# Side-chain changes in a nanobody directed at the protease Prp

The site on the ribosomal processing cysteine protease Prp posed a mixed chemical problem: nonpolar helix and loop surfaces lay beside histidine, aspartate and asparagine side chains. A nanobody had to cover the former while accommodating the latter. All structures and outcomes below were computed, and none was measured in a laboratory.

Target sequence: MIKAIFQLNKSKQITGYRISGHALFLPKGMDIVCAGVSALTIAITNELRNDVSVDHDNGFISVSEVQPSLVNITLTHTLLSGLQSIAEQYPDNLTVEQLTSLEA

Starting nanobody: EVQLLESGGGEVQPGGSLRLSCAASGFTIDDYETSWYRQAPGKQREWVSVIYPIGATLYAESVKGRFTISRDNAKNTLYLQMSSLRAEDTAVYYCARSGGFSSSDEEQSWGQGTLVTVKP

Predicted starting complex, target first:
Amino acid sequence: MIKAIFQLNKSKQITGYRISGHALFLPKGMDIVCAGVSALTIAITNELRNDVSVDHDNGFISVSEVQPSLVNITLTHTLLSGLQSIAEQYPDNLTVEQLTSLEA
Amino acid sequence: EVQLLESGGGEVQPGGSLRLSCAASGFTIDDYETSWYRQAPGKQREWVSVIYPIGATLYAESVKGRFTISRDNAKNTLYLQMSSLRAEDTAVYYCARSGGFSSSDEEQSWGQGTLVTVKP
């Protein structure tokens, strides 16, 4: 099970995200959901602009302090939308949550 | 047994370059996320870079554009090419393999480290 959590500010702009789960470590070609999540996450994270804080550890990637420029808003919305599409087709493999900083 | 053996550390002048190597045994290097971390004196260990099984890479902002992670699957070896080195890059550098899928293999495995000293 892959879990994606997006952090939004009051203007509903994505300020960070965390993607975790052992599915990120699957061998090549064994899990289509893992491949899709990994490709979207890595590609979009690498294109974020300005002083983005990226952290990685065993079983997760965490991105924070995303500045809401036009480029970053487009990229993070694309990531969210892409992951939601995968989760719709594969609900047993991926969950996507959105959290606002002041409300649960 | 999983083993990770770092080498290639040493002393270098600011602006210099070094290439670190991490020889892996007990697993196939492109089946796992493999990473470089570093620990400067008196500081916590920090993540530097990762390469994923599919070959994609990520870098900490402090090293982006200066460091390049790579691997040679035939030699089962992870590399870190460091360039434009600065005094703040002085640290012990560690390679690591992510945990696997079994309960006995869930923890990240670490090498012993190799020292990089950038003289002021």

Numbering runs sequentially along each chain rather than by an antibody convention. All mutations were in the binder, and each mutant was compared with the current lead, initially the starting nanobody.

## 1. A56M

Ala56 in CDR2 rested against Ile42 of the target helix. The calculation favored A56M, which became the current lead. Methionine kept that contact and reached target Ala39 and Ala43, so its longer, flexible chain probably covered nonpolar surface that alanine had left open.

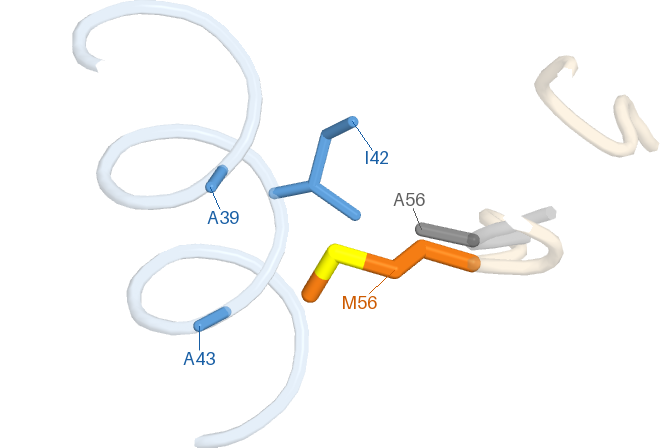
A56M beside target Ala39, Ile42 and Ala43, with the old side chain gray, the new one orange and target residues blue. Here and below, any dashes link polar atoms that lie close in one sampled model; the text goes by what most predictions agree on, which may be fewer bonds.

## 2. V50T/L58Q

In CDR2, Val50 touched target His56, while Leu58 lay against target Ile42, Thr45 and Ile61. The pair was predicted to be harmful and was dropped. No reliable binding pose emerged. Both mutations put polar groups into packing positions, plausibly making burial more costly.

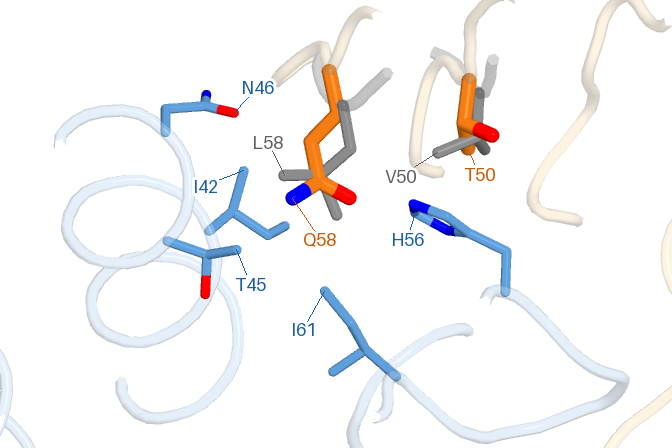
V50T/L58Q with target Ile42, Thr45, Asn46, His56 and Ile61.

## 3. Y52F/M56L

Tyr52 in CDR2 contacted target Ile42 and hydrogen-bonded to target His56, while binder Met56 lay along the helix. This mutant was inferior to the current lead by the score. Phe52 met target Phe25, Ile42 and His56 without the hydrogen bond, and Leu56 reached only Ile42. Either loss may have outweighed the new loop contacts made by binder Pro53 and Phe101.

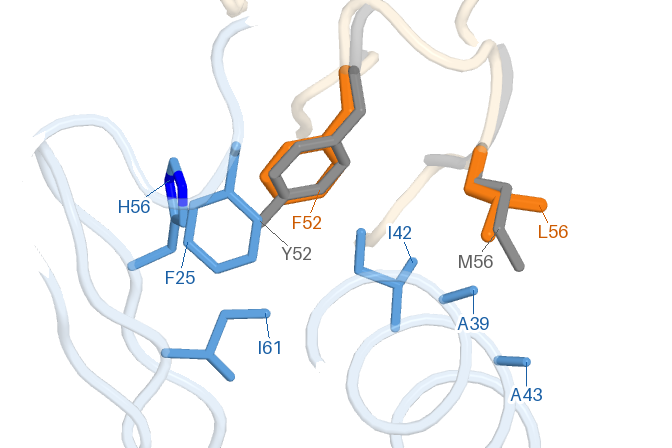
Y52F/M56L with target Phe25, Ala39, Ile42, Ala43 and His56.

## 4. D31F/Y52E

Asp31 in CDR1 grazed target Pro27 and Lys28, and Tyr52 bridged target Ile42 and His56. The calculation strongly disfavored the combination and could not place the binder with confidence. Exchanging a packed aromatic ring for a carboxylate was the likelier cause, although neither mutation was tested alone.

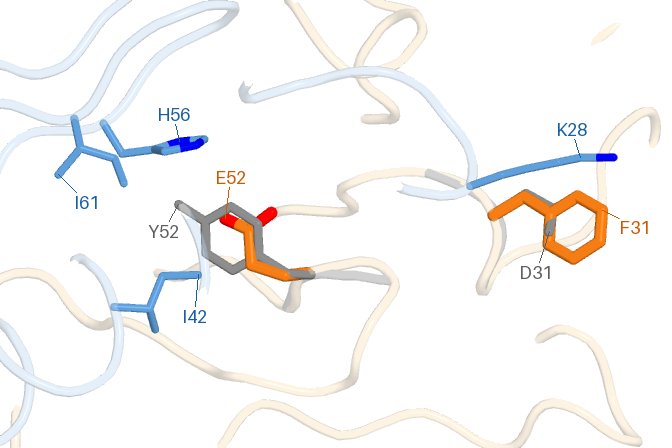
D31F/Y52E overlaid on the earlier pose, with target Lys28, Ile42, His56 and Ile61.

## 5. V50D/G100V/F101H

Val50 sat against target His56; in CDR3, Gly100 had no steady partner and Phe101 touched target His22. Together the mutations were predicted to diminish binding and were discarded. The pose was uncertain, but burying a charge at position 50 or restricting the glycine backbone could have contributed.

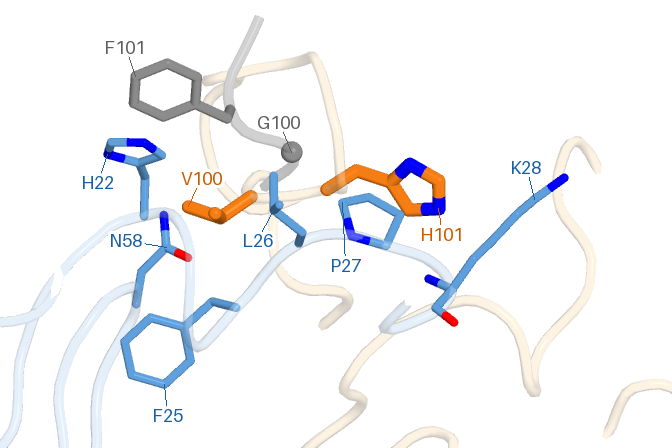
G100V/F101H overlaid on the earlier pose, with target His22, Phe25, Leu26 and Asn58.

## 6. Y32R/F101L

Tyr32 in CDR1 made no stable target contact, whereas Phe101 leaned on target His22. The changes were predicted to be harmless but offered no gain, so the current lead stood. Arg32 remained unengaged, and Leu101 met target Ala23 and Leu26, apparently an even exchange.

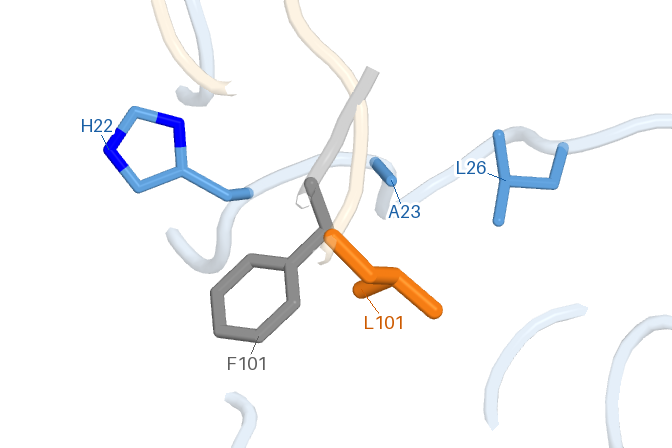
F101L with target His22, Ala23 and Leu26.

## 7. S98E

Ser98 in CDR3 only brushed target Asn58. The calculation was indifferent to S98E, which was not kept. Glutamate reached target His56 but also approached target Asp57, where repulsion may have cancelled the benefit.

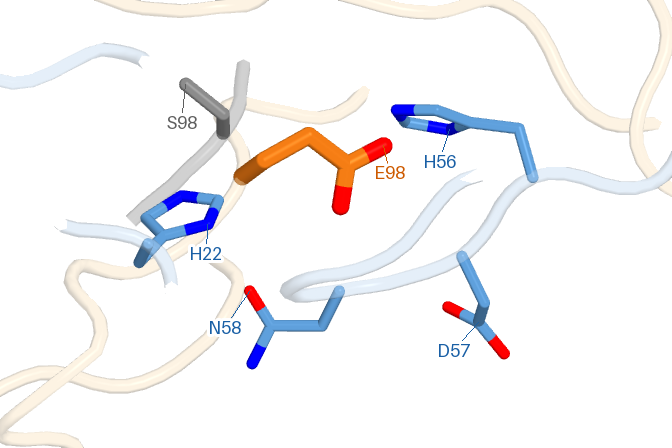
S98E with target His22, His56, Asp57 and Asn58.

## 8. S98E/F101G/S102Y

Ser98 lay at the edge of target Asn58, Phe101 touched target His22, and Ser102 had no consistent partner. By the score this mutant was about level with the current lead and did not replace it. Glu98 behaved as before, Gly101 made only glancing contact, and Tyr102 found target Pro27 and Met30. The new ring perhaps compensated for the one removed.

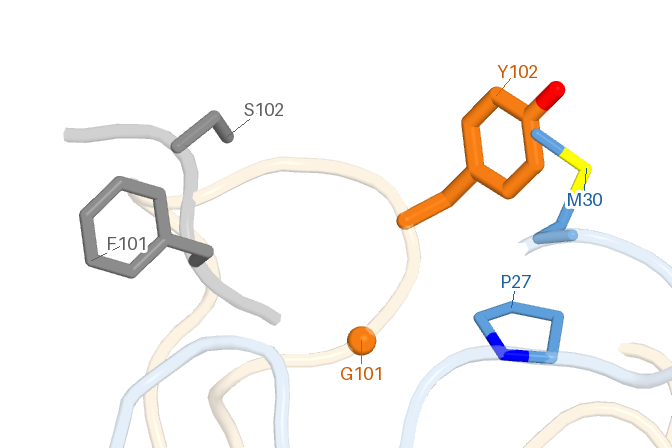
F101G/S102Y with target Pro27 and Met30, the old binder overlaid on the new pose.

## 9. D31Y/F101V

Asp31 skimmed target Pro27 and Lys28, and Phe101 contacted target His22. Predicted binding was essentially unchanged, and neither mutation was retained. Tyr31 settled on Pro27, while Val101 touched target Leu26 and made a backbone hydrogen bond to His22. These added contacts did not explain the flat result.

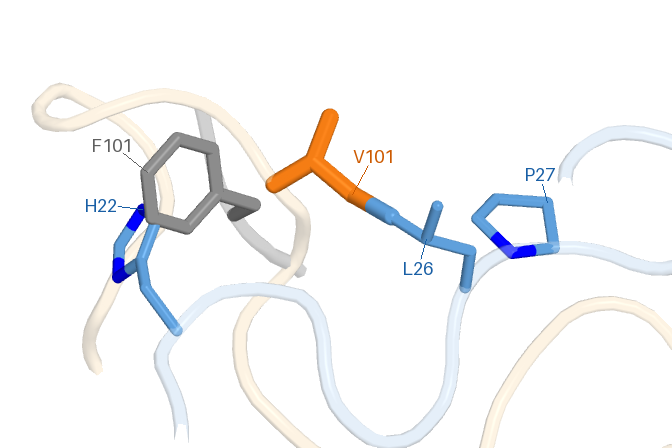
F101V with target His22, Leu26 and Pro27.

## 10. M56Y/F101I/E107H

Met56 covered target Ala39, Ile42 and Ala43, Phe101 met target His22, and Glu107 in CDR3 scarcely reached target Asn58. The mutant was far inferior by the score and had no dependable pose. Because position 101 had tolerated leucine and valine, suspicion fell on a rigid tyrosine crowding the helix, though E107H could not be excluded.

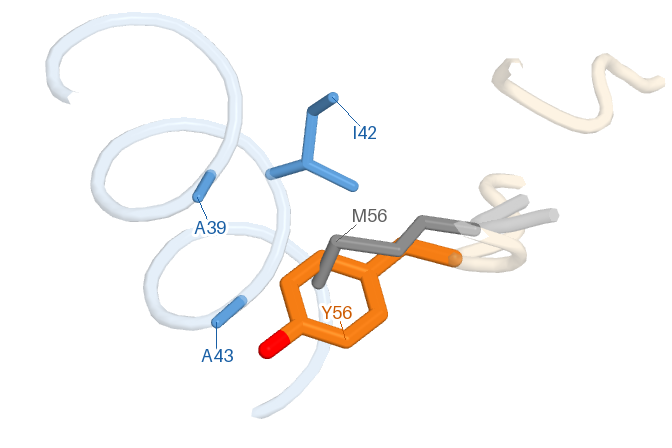
M56Y with target Ala39, Ile42 and Ala43.

## 11. E33L/F101G/S102Y

Glu33 in CDR1 lay against target Phe25 and hydrogen-bonded to target His56; Phe101 touched target His22, and Ser102 was unengaged. The combination was predicted to boost binding and became the current lead. Leu33 kept the Phe25 contact, Gly101 grazed His22, and Tyr102 rested on target Leu26. F101G/S102Y had been neutral alongside S98E, which suggested, without isolating it, a benefit from placing a nonpolar residue beside Phe25.

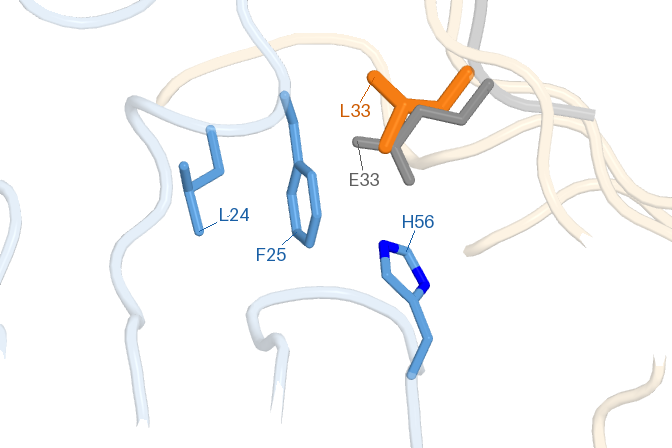
E33L with target Leu24, Phe25 and His56.

## 12. I54M/S98E

Ile54 in CDR2 contacted target Ala39, while Ser98 lightly touched target Phe25 and Asn58. The pair was predicted to be helpful and was carried forward. Met54 lay against target Ser38, Glu98 hydrogen-bonded to target His56, and the backbones of binder Glu98 and Gly99 bonded to Asn58. A like-charge approach between binder Glu61 and target Asp51 also disappeared. The earlier removal of Glu33 may have freed His56 for the previously neutral S98E, although I54M could equally have supplied the gain.

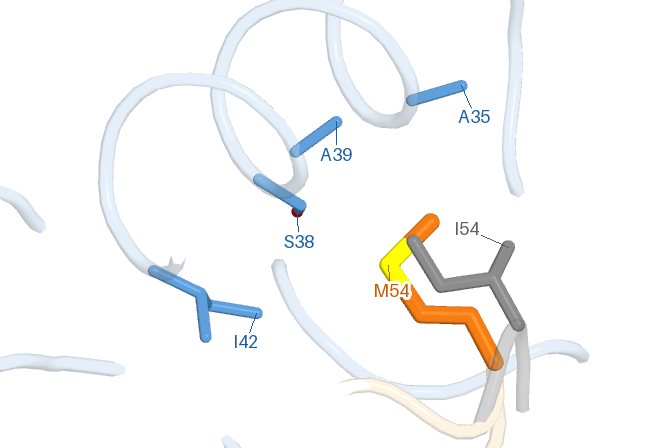
I54M with target Ala35, Ser38, Ala39 and Ile42.

## 13. G99Q/G100K

Both CDR3 glycines hydrogen-bonded through their backbones to target Asn58. Replacing them was predicted to be very harmful, and the current lead stayed. No trustworthy pose was found. Glycine permits close approaches and unusual backbone angles, which this loop probably needed.

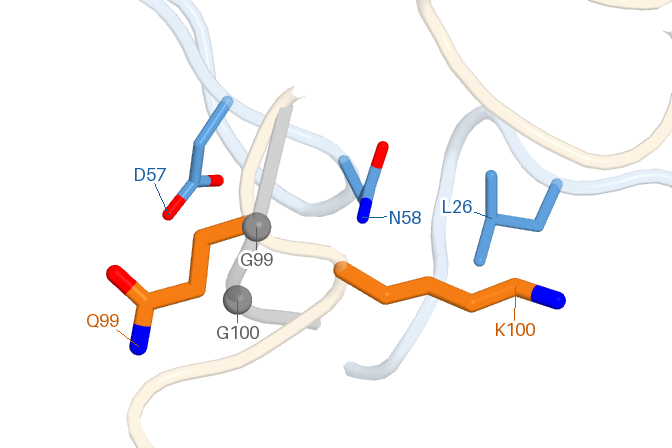
G99Q/G100K overlaid on the earlier pose, with target Leu26, Asp57 and Asn58.

## 14. S35D/M56L/Q108K

Ser35 in CDR1 just reached target His56, Met56 spanned target Ala39, Ile42 and Ala43, and Gln108 in CDR3 had no lasting contact. Favored by the calculation, this mutant became the current lead. Asp35 hydrogen-bonded to His56, Leu56 retained Ala39 and Ile42, and Lys108 remained unengaged. Binder Leu33, whose packing had drifted to target Asp57 and Asn58, returned to Phe25, and binder Tyr102 gained target Lys28. The new bond to histidine was a plausible cause, but the mutations were not separated.

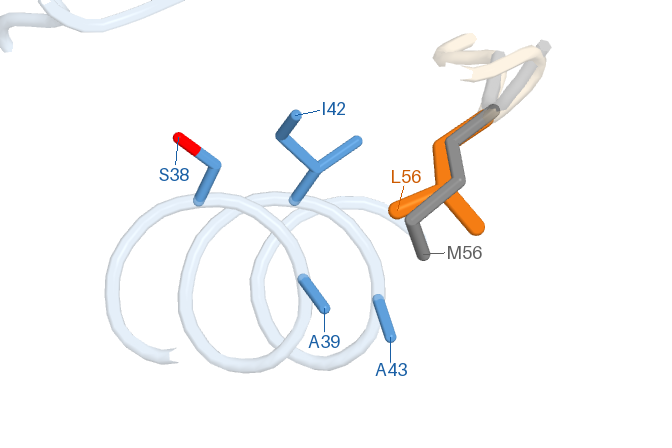
M56L with target Ser38, Ala39, Ile42 and Ala43.

## 15. L33F/Y52L

Leu33 touched target Phe25 and made a backbone hydrogen bond to target Asn58, while Tyr52 contacted Phe25 and target Ile42. The mutations were predicted to diminish binding sharply and were rejected. The binder could not be positioned reliably. Both replacements were hydrophobic, suggesting that shape mattered here as well.

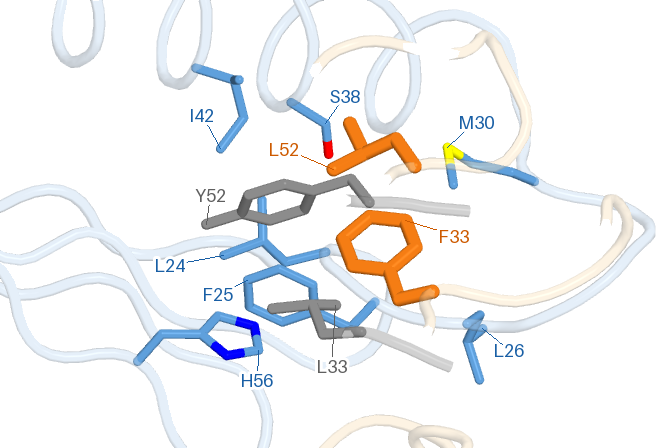
L33F/Y52L with target Phe25, Leu26, Ile42 and His56.

## 16. G99R

Gly99 formed hydrogen bonds with target Asn58, including one between the backbones. G99R was disfavored by the calculation and was not adopted. The backbone-to-backbone bond vanished, binder Leu33 left target Phe25, and binder Glu98 lost its packing against target His56. The bulky side chain apparently disturbed both the loop and its neighbors.

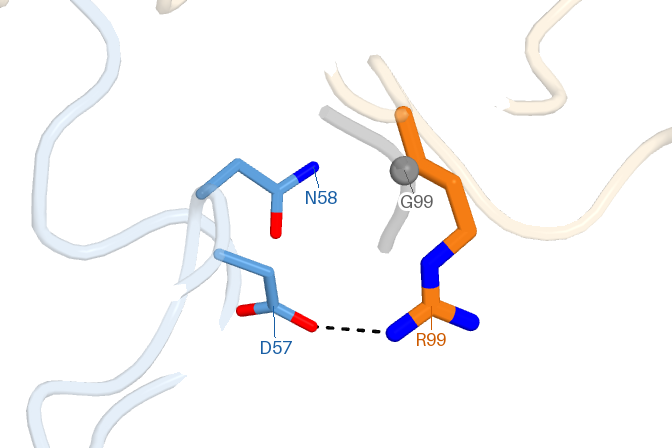
G99R with target Asp57 and Asn58.

## The best design and what the predictions favored

Mutant 14 was the best overall, carrying E33L/S35D/I54M/A56L/S98E/F101G/S102Y/Q108K. It was far superior to the start by the score, with a confidently modelled interface.

Final sequence: EVQLLESGGGEVQPGGSLRLSCAASGFTIDDYLTDWYRQAPGKQREWVSVIYPMGLTLYAESVKGRFTISRDNAKNTLYLQMSSLRAEDTAVYYCAREGGGYSSDEEKSWGQGTLVTVKP

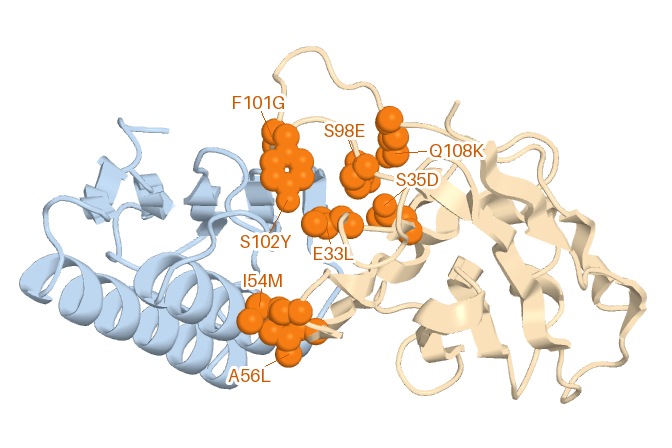
The whole final complex, with the target pale blue, the binder pale orange and side chains that differ from the start as orange spheres.

The predictions favored nonpolar cover for the target helix around Ile42, supplied by binder Tyr52, Leu58 and methionine or leucine at 56, with Met54 nearby. On the target loop, Phe25 was covered by binder Leu33 and Tyr52, and Leu26 by binder Pro53 and Tyr102. Position 101 accepted several side chains.

At target His56, the favored arrangement combined packing from binder Trp47 and Val50 with hydrogen bonds from acidic residues at 35 and 98. Target Asn58 was best served by backbone contacts, particularly from glycine at binder position 99.

The predictions argued against large side chains at 99 and, on the evidence of combined mutations only, against polar residues at 50 and 58, aromatic rings at 33 and 56, and replacement of Tyr52 or Gly100.